# Side-chain changes in a minibinder for KmtR

The target is the HTH-type transcriptional regulator KmtR from Actinomycetota.

Target sequence: MHESIPGFAMPPDGEVRRAADSLRMLADPTRIKILWALLQGESSVACLADLVGAAPTAVSQHLAKLRLAGLVENRREGTYIYYTVEDPTVRSVLERVLRHEPAGS

Starting binder: SRMTAKDREALKELVDFFIDDGDTETAERLMNDEDFALEYLEAFKPYKVSEKFKEKVQAAGLEIADLNSPEGNAILAEVLKEVLGIN

Folding the sequences together gives this model.
Amino acid sequence: MHESIPGFAMPPDGEVRRAADSLRMLADPTRIKILWALLQGESSVACLADLVGAAPTAVSQHLAKLRLAGLVENRREGTYIYYTVEDPTVRSVLERVLRHEPAGS
Amino acid sequence: SRMTAKDREALKELVDFFIDDGDTETAERLMNDEDFALEYLEAFKPYKVSEKFKEKVQAAGLEIADLNSPEGNAILAEVLKEVLGIN
Repeated sequence: MHESIPGFAMPPDGEVRRAADSLRMLADPTRIKILWALLQGESSVACLADLVGAAPTAVSQHLAKLRLAGLVENRREGTYIYYTVEDPTVRSVLERVLRHEPAGS
Repeated sequence: SRMTAKDREALKELVDFFIDDGDTETAERLMNDEDFALEYLEAFKPYKVSEKFKEKVQAAGLEIADLNSPEGNAILAEVLKEVLGIN
């Protein structure tokens, strides 16, 4: 027999599902590094590859998934494509789990 | 010239895009500066990967939860081959 939990309320199923999907998308070391770098400011694929220590093609793969999941967006400026973090939850989660301060807070 | 046939096709489409957008200065530079054109084509490839991946994921009916699945990864590998020529 379990003791009751005072004040317990389960969040709506839709909210729980969205949280799980977001966390599942963050559950990759390279995607975490990419997102952490983007929290400093928008970056190109080439810049992210250098910062993360990964091949540009690997960075492109992760960005395609992150963009489709709505966590990042891109924009064109002249000849360059830049990426930015769109989901405000990303900053909150990464700052807590990494226990590091982002450079451009 | 250092441009492949694929590069010339992609470049032609970009020149037409910039002319239609009213940016004739960029269009002329793309046509007349091979180093600029090659650099731009390379910088544009990740955008093409992202757009093509979106198209194929939507056509396959995958959900966001499935993007890291074997099917999602296979689609992305196909896109990388089409856009970047990577096996």

Every verdict on binding, like every structure, comes from a computed model of the interface rather than from measurement.

## Asn68 to Asp

Aspartate in place of the binder's Asn68 presumably makes it far superior to the starting design, which has no reliably modelled binding mode. The new loop carboxylate forms salt bridges with target Arg31 and Lys65, suggesting that charge pairing anchors the binder as a neutral amide cannot. This design becomes the reference, the base for further changes.

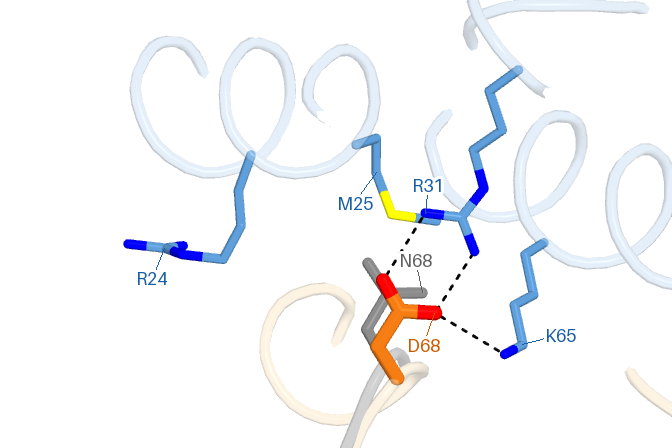
Aspartate (orange) replaces binder Asn68 (gray) near target Arg24, Met25, Arg31 and Lys65 (blue). Each close-up shows one of several predicted models, with close polar atoms joined by dashes; the description keeps to bonds found in a majority of the models.

## Phe18 to Gly, Ser50 to Trp, Leu67 to Phe

With glycine in place of Phe18, tryptophan in place of Ser50 and phenylalanine in place of Leu67, affinity will probably fall sharply. No dependable complex emerges. In the reference, which stands, Phe18 grazes target Arg76, Ser50 hydrogen-bonds to target Arg67, and Leu67 nestles against target Met25, Lys65 and Leu68. The larger rings may crowd the interface, but no single change can be blamed.

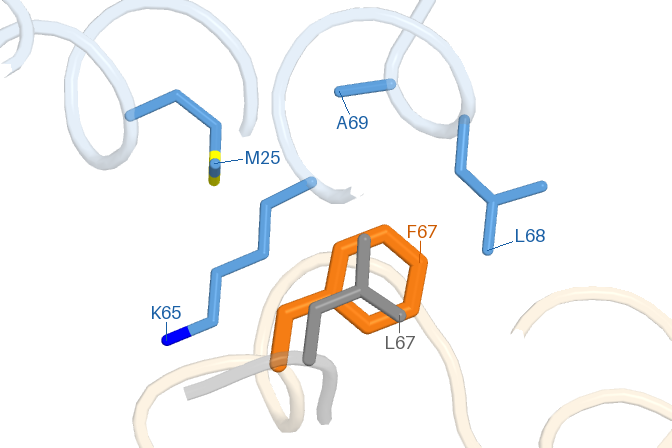
Phenylalanine replaces binder Leu67 near target Met25, Lys65, Leu68 and Ala69.

## Asp68 to Val, Leu76 to Gln

With valine in place of Asp68 and glutamine in place of Leu76, predicted affinity is much lower. The binder cannot be placed with confidence, and both changes are dropped. Valine cannot form the loop's salt bridges, a likely cause, though glutamine also makes the side chain facing target Gln61 more polar.

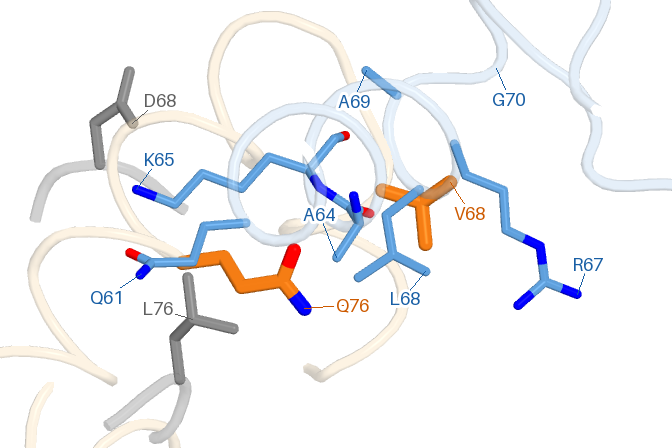
Valine and glutamine replace binder Asp68 and Leu76, overlaid on the reference pose near target Gln61 and Lys65.

## Phe17 to Trp, Ala65 to Asn

When tryptophan is introduced in place of Phe17 and asparagine in place of Ala65, the modelled complex is about as tight as before. Either ring rests against target Arg76, while loop position 65 only skims target Asp21 and Arg24, and now Arg17. The reference stays.

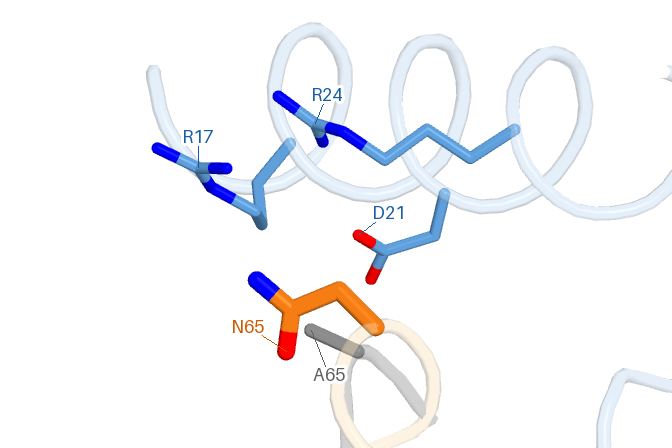
Asparagine replaces binder Ala65 near target Arg17, Asp21 and Arg24.

## Leu67 to Trp

Tryptophan in place of Leu67 presumably makes the binder far inferior to the reference. The indole keeps target Met25 and reaches Ala69, but loses leucine's packing with target Lys65 and Leu68 and its backbone hydrogen bond to Lys65. Binder Phe17 and Phe53 also lose contacts, while new ones form at target Leu63 and Tyr83. The bulky ring seems to shift the binder, and leucine is retained.

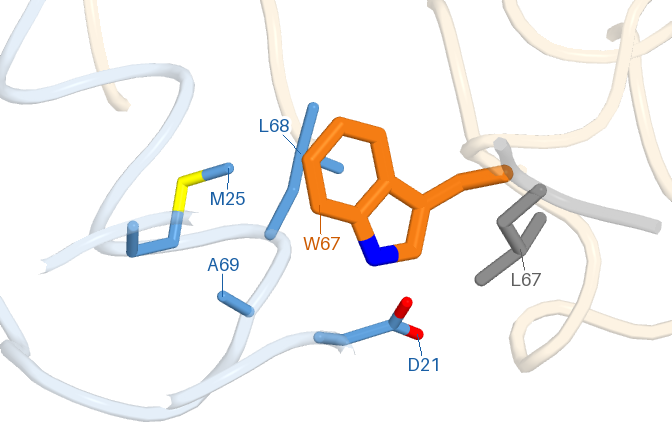
Tryptophan replaces binder Leu67 near target Met25, Leu68 and Ala69, with the old binder overlaid on the new pose.

## Tyr40 to His

With histidine in place of Tyr40, affinity will probably stay about level. Tyrosine, in binder helix 3, leans on target Thr79; histidine contacts and hydrogen-bonds to both Thr79 and Tyr80. Target Met25 meanwhile trades binder Leu67 for Ile64. The added bonds bring no evident advantage, and the change is not kept.

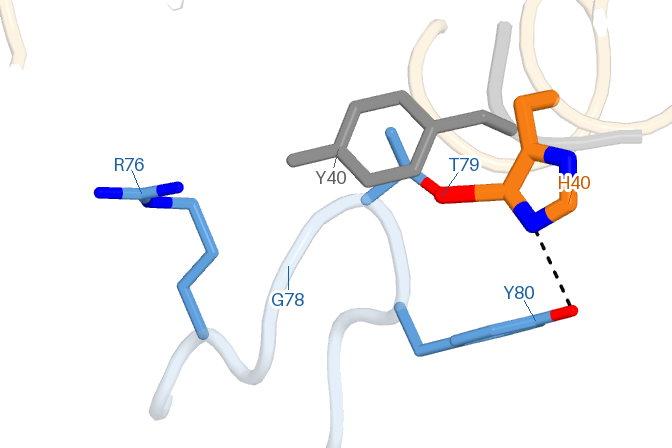
Histidine replaces binder Tyr40 near target Thr79 and Tyr80.

## Leu84 to Phe

With phenylalanine in place of Leu84, computed affinity is essentially the same. The ring, in binder helix 4, turns a glancing contact with target Thr57 into fuller packing, apparently to little effect. The reference is unchanged.

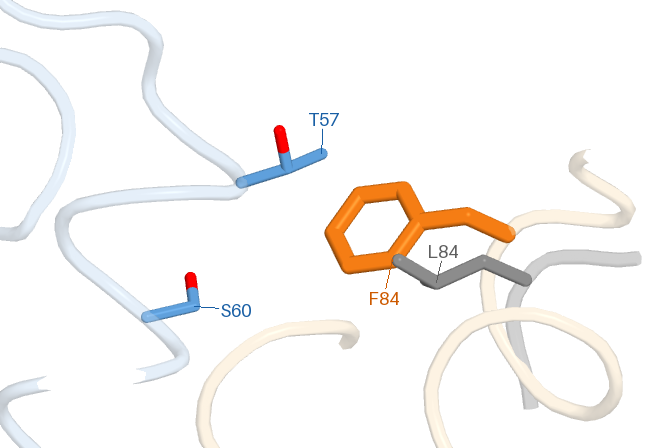
Phenylalanine replaces binder Leu84 near target Thr57 and Ser60.

## Glu51 to Asp, Leu67 to Met, Leu76 to Val

When the binder carries aspartate in place of Glu51, methionine in place of Leu67 and valine in place of Leu76, the predicted complex is much weaker. Its geometry is uncertain, and the changes are discarded. Shorter side chains might compromise Glu51's salt bridge to target Arg67 or Leu76's contact with target Gln61, or methionine might fit leucine's site poorly.

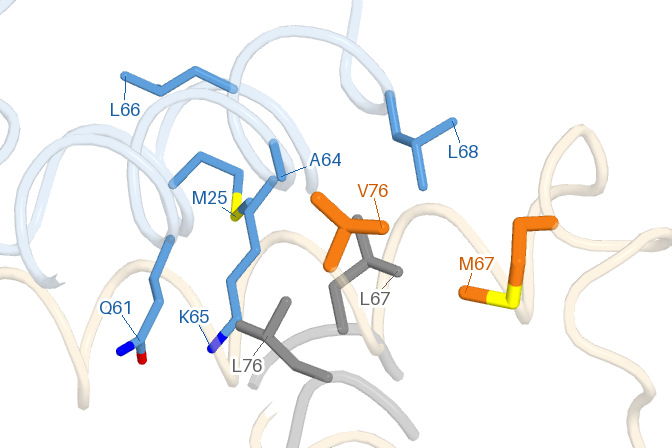
Methionine and valine replace binder Leu67 and Leu76, overlaid on the reference pose near target Met25, Gln61 and Lys65.

## Asn73 to Trp

Tryptophan in place of Asn73 is expected to give a far poorer binder than the reference. Asparagine, in helix 4, hydrogen-bonds to target Lys65, which binder Leu67 and Asp68 also engage. No convincing pose remains with tryptophan, plausibly because it cannot accept that bond and crowds the lysine. Asparagine stays.

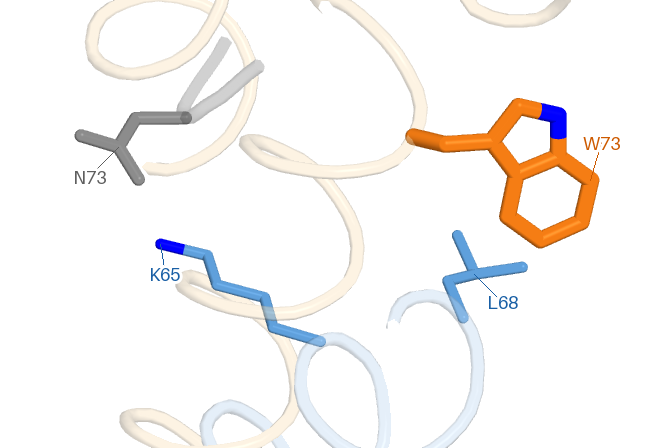
Tryptophan replaces binder Asn73, overlaid on the reference pose near target Lys65 and Leu68.

## Lys54 to Arg, Ala65 to Gly, Leu76 to Ile

With arginine in place of Lys54, glycine in place of Ala65 and isoleucine in place of Leu76, affinity will probably change little. Each position keeps its partners, and arginine, like lysine, lies against target Leu68 with its positive charge close to target Arg67. Some packing with target Asp21, Met25 and Arg76 disappears elsewhere without apparent cost. The reference holds.

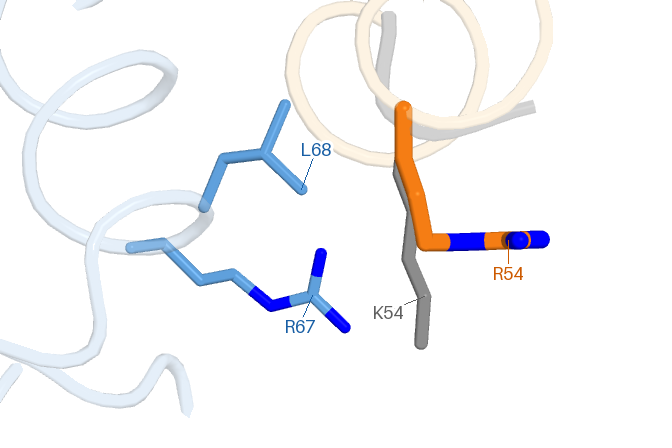
Arginine replaces binder Lys54 near target Arg67 and Leu68.

## Asp21 to Glu, Leu76 to Met

With glutamate in place of binder Asp21 and methionine in place of Leu76, predicted affinity is higher. Aspartate has no stable partner, whereas the longer glutamate reaches from helix 1 to form a salt bridge with target Arg76. Flexible methionine keeps target Gln61 and adds Lys65. Either gain could account for the result, and both changes enter the reference.

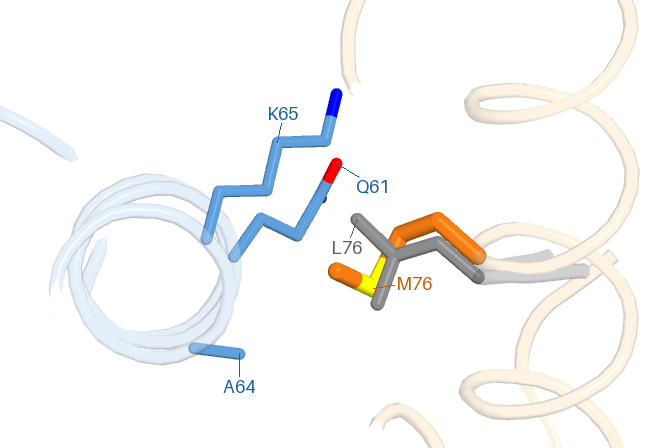
Methionine replaces binder Leu76 near target Gln61, Ala64 and Lys65.

## Tyr40 to Ala

When alanine is introduced in place of Tyr40, the modelled complex is tighter. Alanine still touches target Thr79, while binder Phe18 gains packing with target Gly78 and Thr79, and binder Phe44 with target Arg76. A small side chain may let this target loop settle closer than tyrosine or histidine allows. Alanine is carried forward.

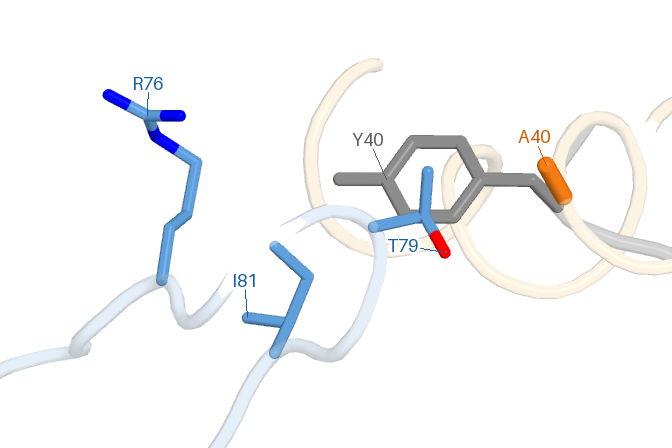
Alanine replaces binder Tyr40 near target Arg76, Thr79 and Ile81.

## Phe17 to Val, Ala43 to Gly, Glu51 to Asn

Valine in place of Phe17, glycine in place of Ala43 and asparagine in place of Glu51 presumably make the binder superior to the reference. Val17 and Gly43 only brush the target, and Asn51 exchanges the salt bridge to target Arg67 for a hydrogen bond. Binder Glu39 gains a hydrogen bond to target Tyr80 and binder Pro46 meets target Ser60, but binder Phe44 loses packing. These mixed shifts do not clearly explain the improvement. All three changes are kept.

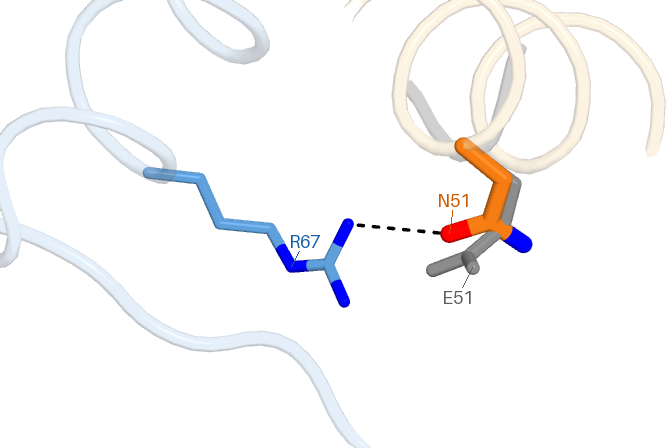
Asparagine replaces binder Glu51 near target Arg67.

## Val17 to Ile, Leu67 to Met, Met76 to Ser

With isoleucine in place of Val17, methionine in place of Leu67 and serine in place of Met76, affinity will probably drop steeply. The binder has no trustworthy placement, and the reference stands. Leu67 and Met76 both press against target Lys65, so disturbed packing there is a plausible cause, though the effects cannot be separated.

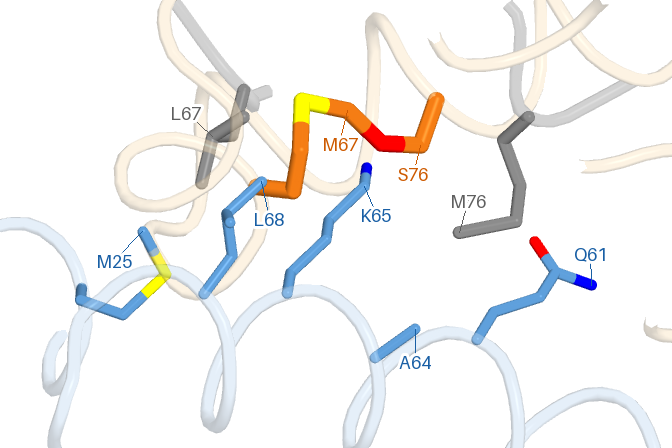
Methionine and serine replace binder Leu67 and Met76, overlaid on the reference pose near target Met25, Gln61 and Lys65.

## Asp68 to His

With histidine in place of Asp68, computed affinity is lower. Histidine lies against target Met25, Arg31 and Lys65 and hydrogen-bonds to the latter two, but the salt bridges are gone. A mostly neutral ring appears unable to match a negative charge here, so aspartate remains.

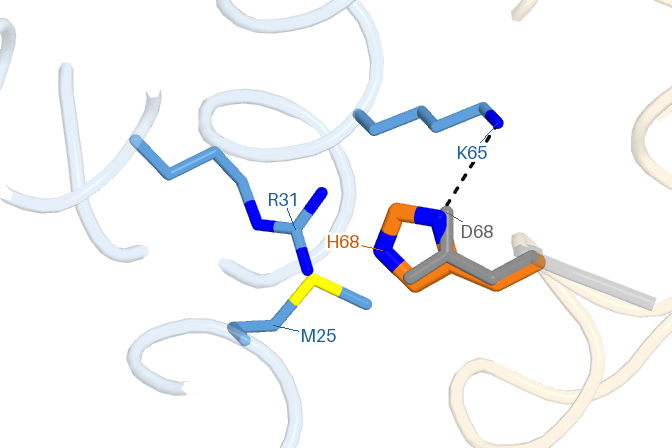
Histidine replaces binder Asp68 near target Met25, Arg31 and Lys65.

## Glu39 to Met, Leu80 to Phe

When methionine is introduced in place of Glu39 and phenylalanine in place of Leu80, the predicted complex is about equally tight. Methionine gives up the hydrogen bond to target Tyr80, while phenylalanine keeps target Gln61 and adds Thr57. The effects may cancel or may both be small, and neither change is adopted.

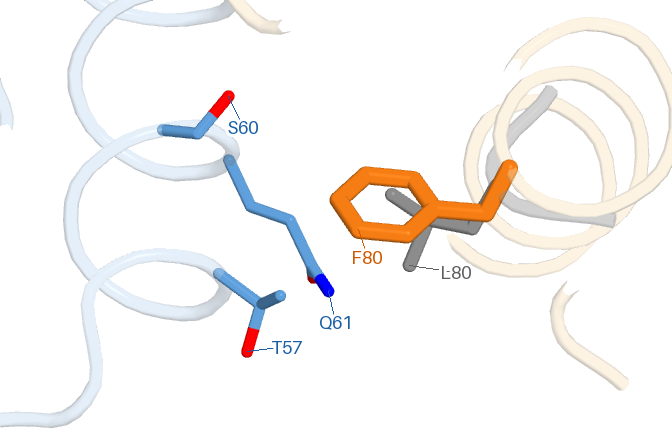
Phenylalanine replaces binder Leu80 near target Thr57, Ser60 and Gln61.

## The final design and what the predictions favor

The best design carries Val17, Glu21, Ala40, Gly43, Asn51, Asp68 and Met76. Its interface is confidently modelled, and it is predicted to bind far better than the start.

Final binder: SRMTAKDREALKELVDVFIDEGDTETAERLMNDEDFALEALEGFKPYKVSNKFKEKVQAAGLEIADLDSPEGNAIMAEVLKEVLGIN

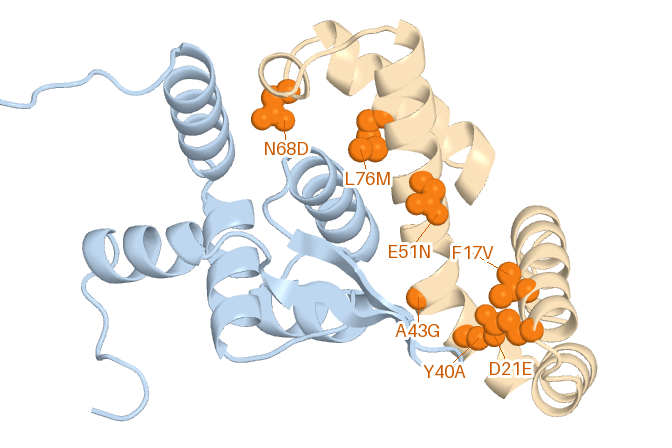
The final complex shows the target in pale blue and the binder in pale orange, with side chains that differ from the start as orange spheres.

The predictions favor a binder that surrounds target Lys65. That calls for a carboxylate at binder position 68, which also pairs with target Arg31, leucine at binder position 67, and a compact hydrogen-bonding residue at 73. Binder Phe53 and Met76 add nonpolar packing around the lysine, while Ser50 and Asn51 offer hydrogen bonds to target Arg67.

Around target Arg76 to Tyr80, the favored binder has a small residue at 40, aromatic packing from Phe18, and an acid at 21 long enough to reach the arginine. The benefits of binder Glu21, Asn51 and Met76 are less certain, since each arrives with other changes.

The models disfavor losing the binder's charge at 68 or placing tryptophan at 67 or 73. Every design that replaces Leu67 fares much worse, although only tryptophan is tested alone. Designs with larger rings at binder positions 17, 80 or 84 show no predicted gain.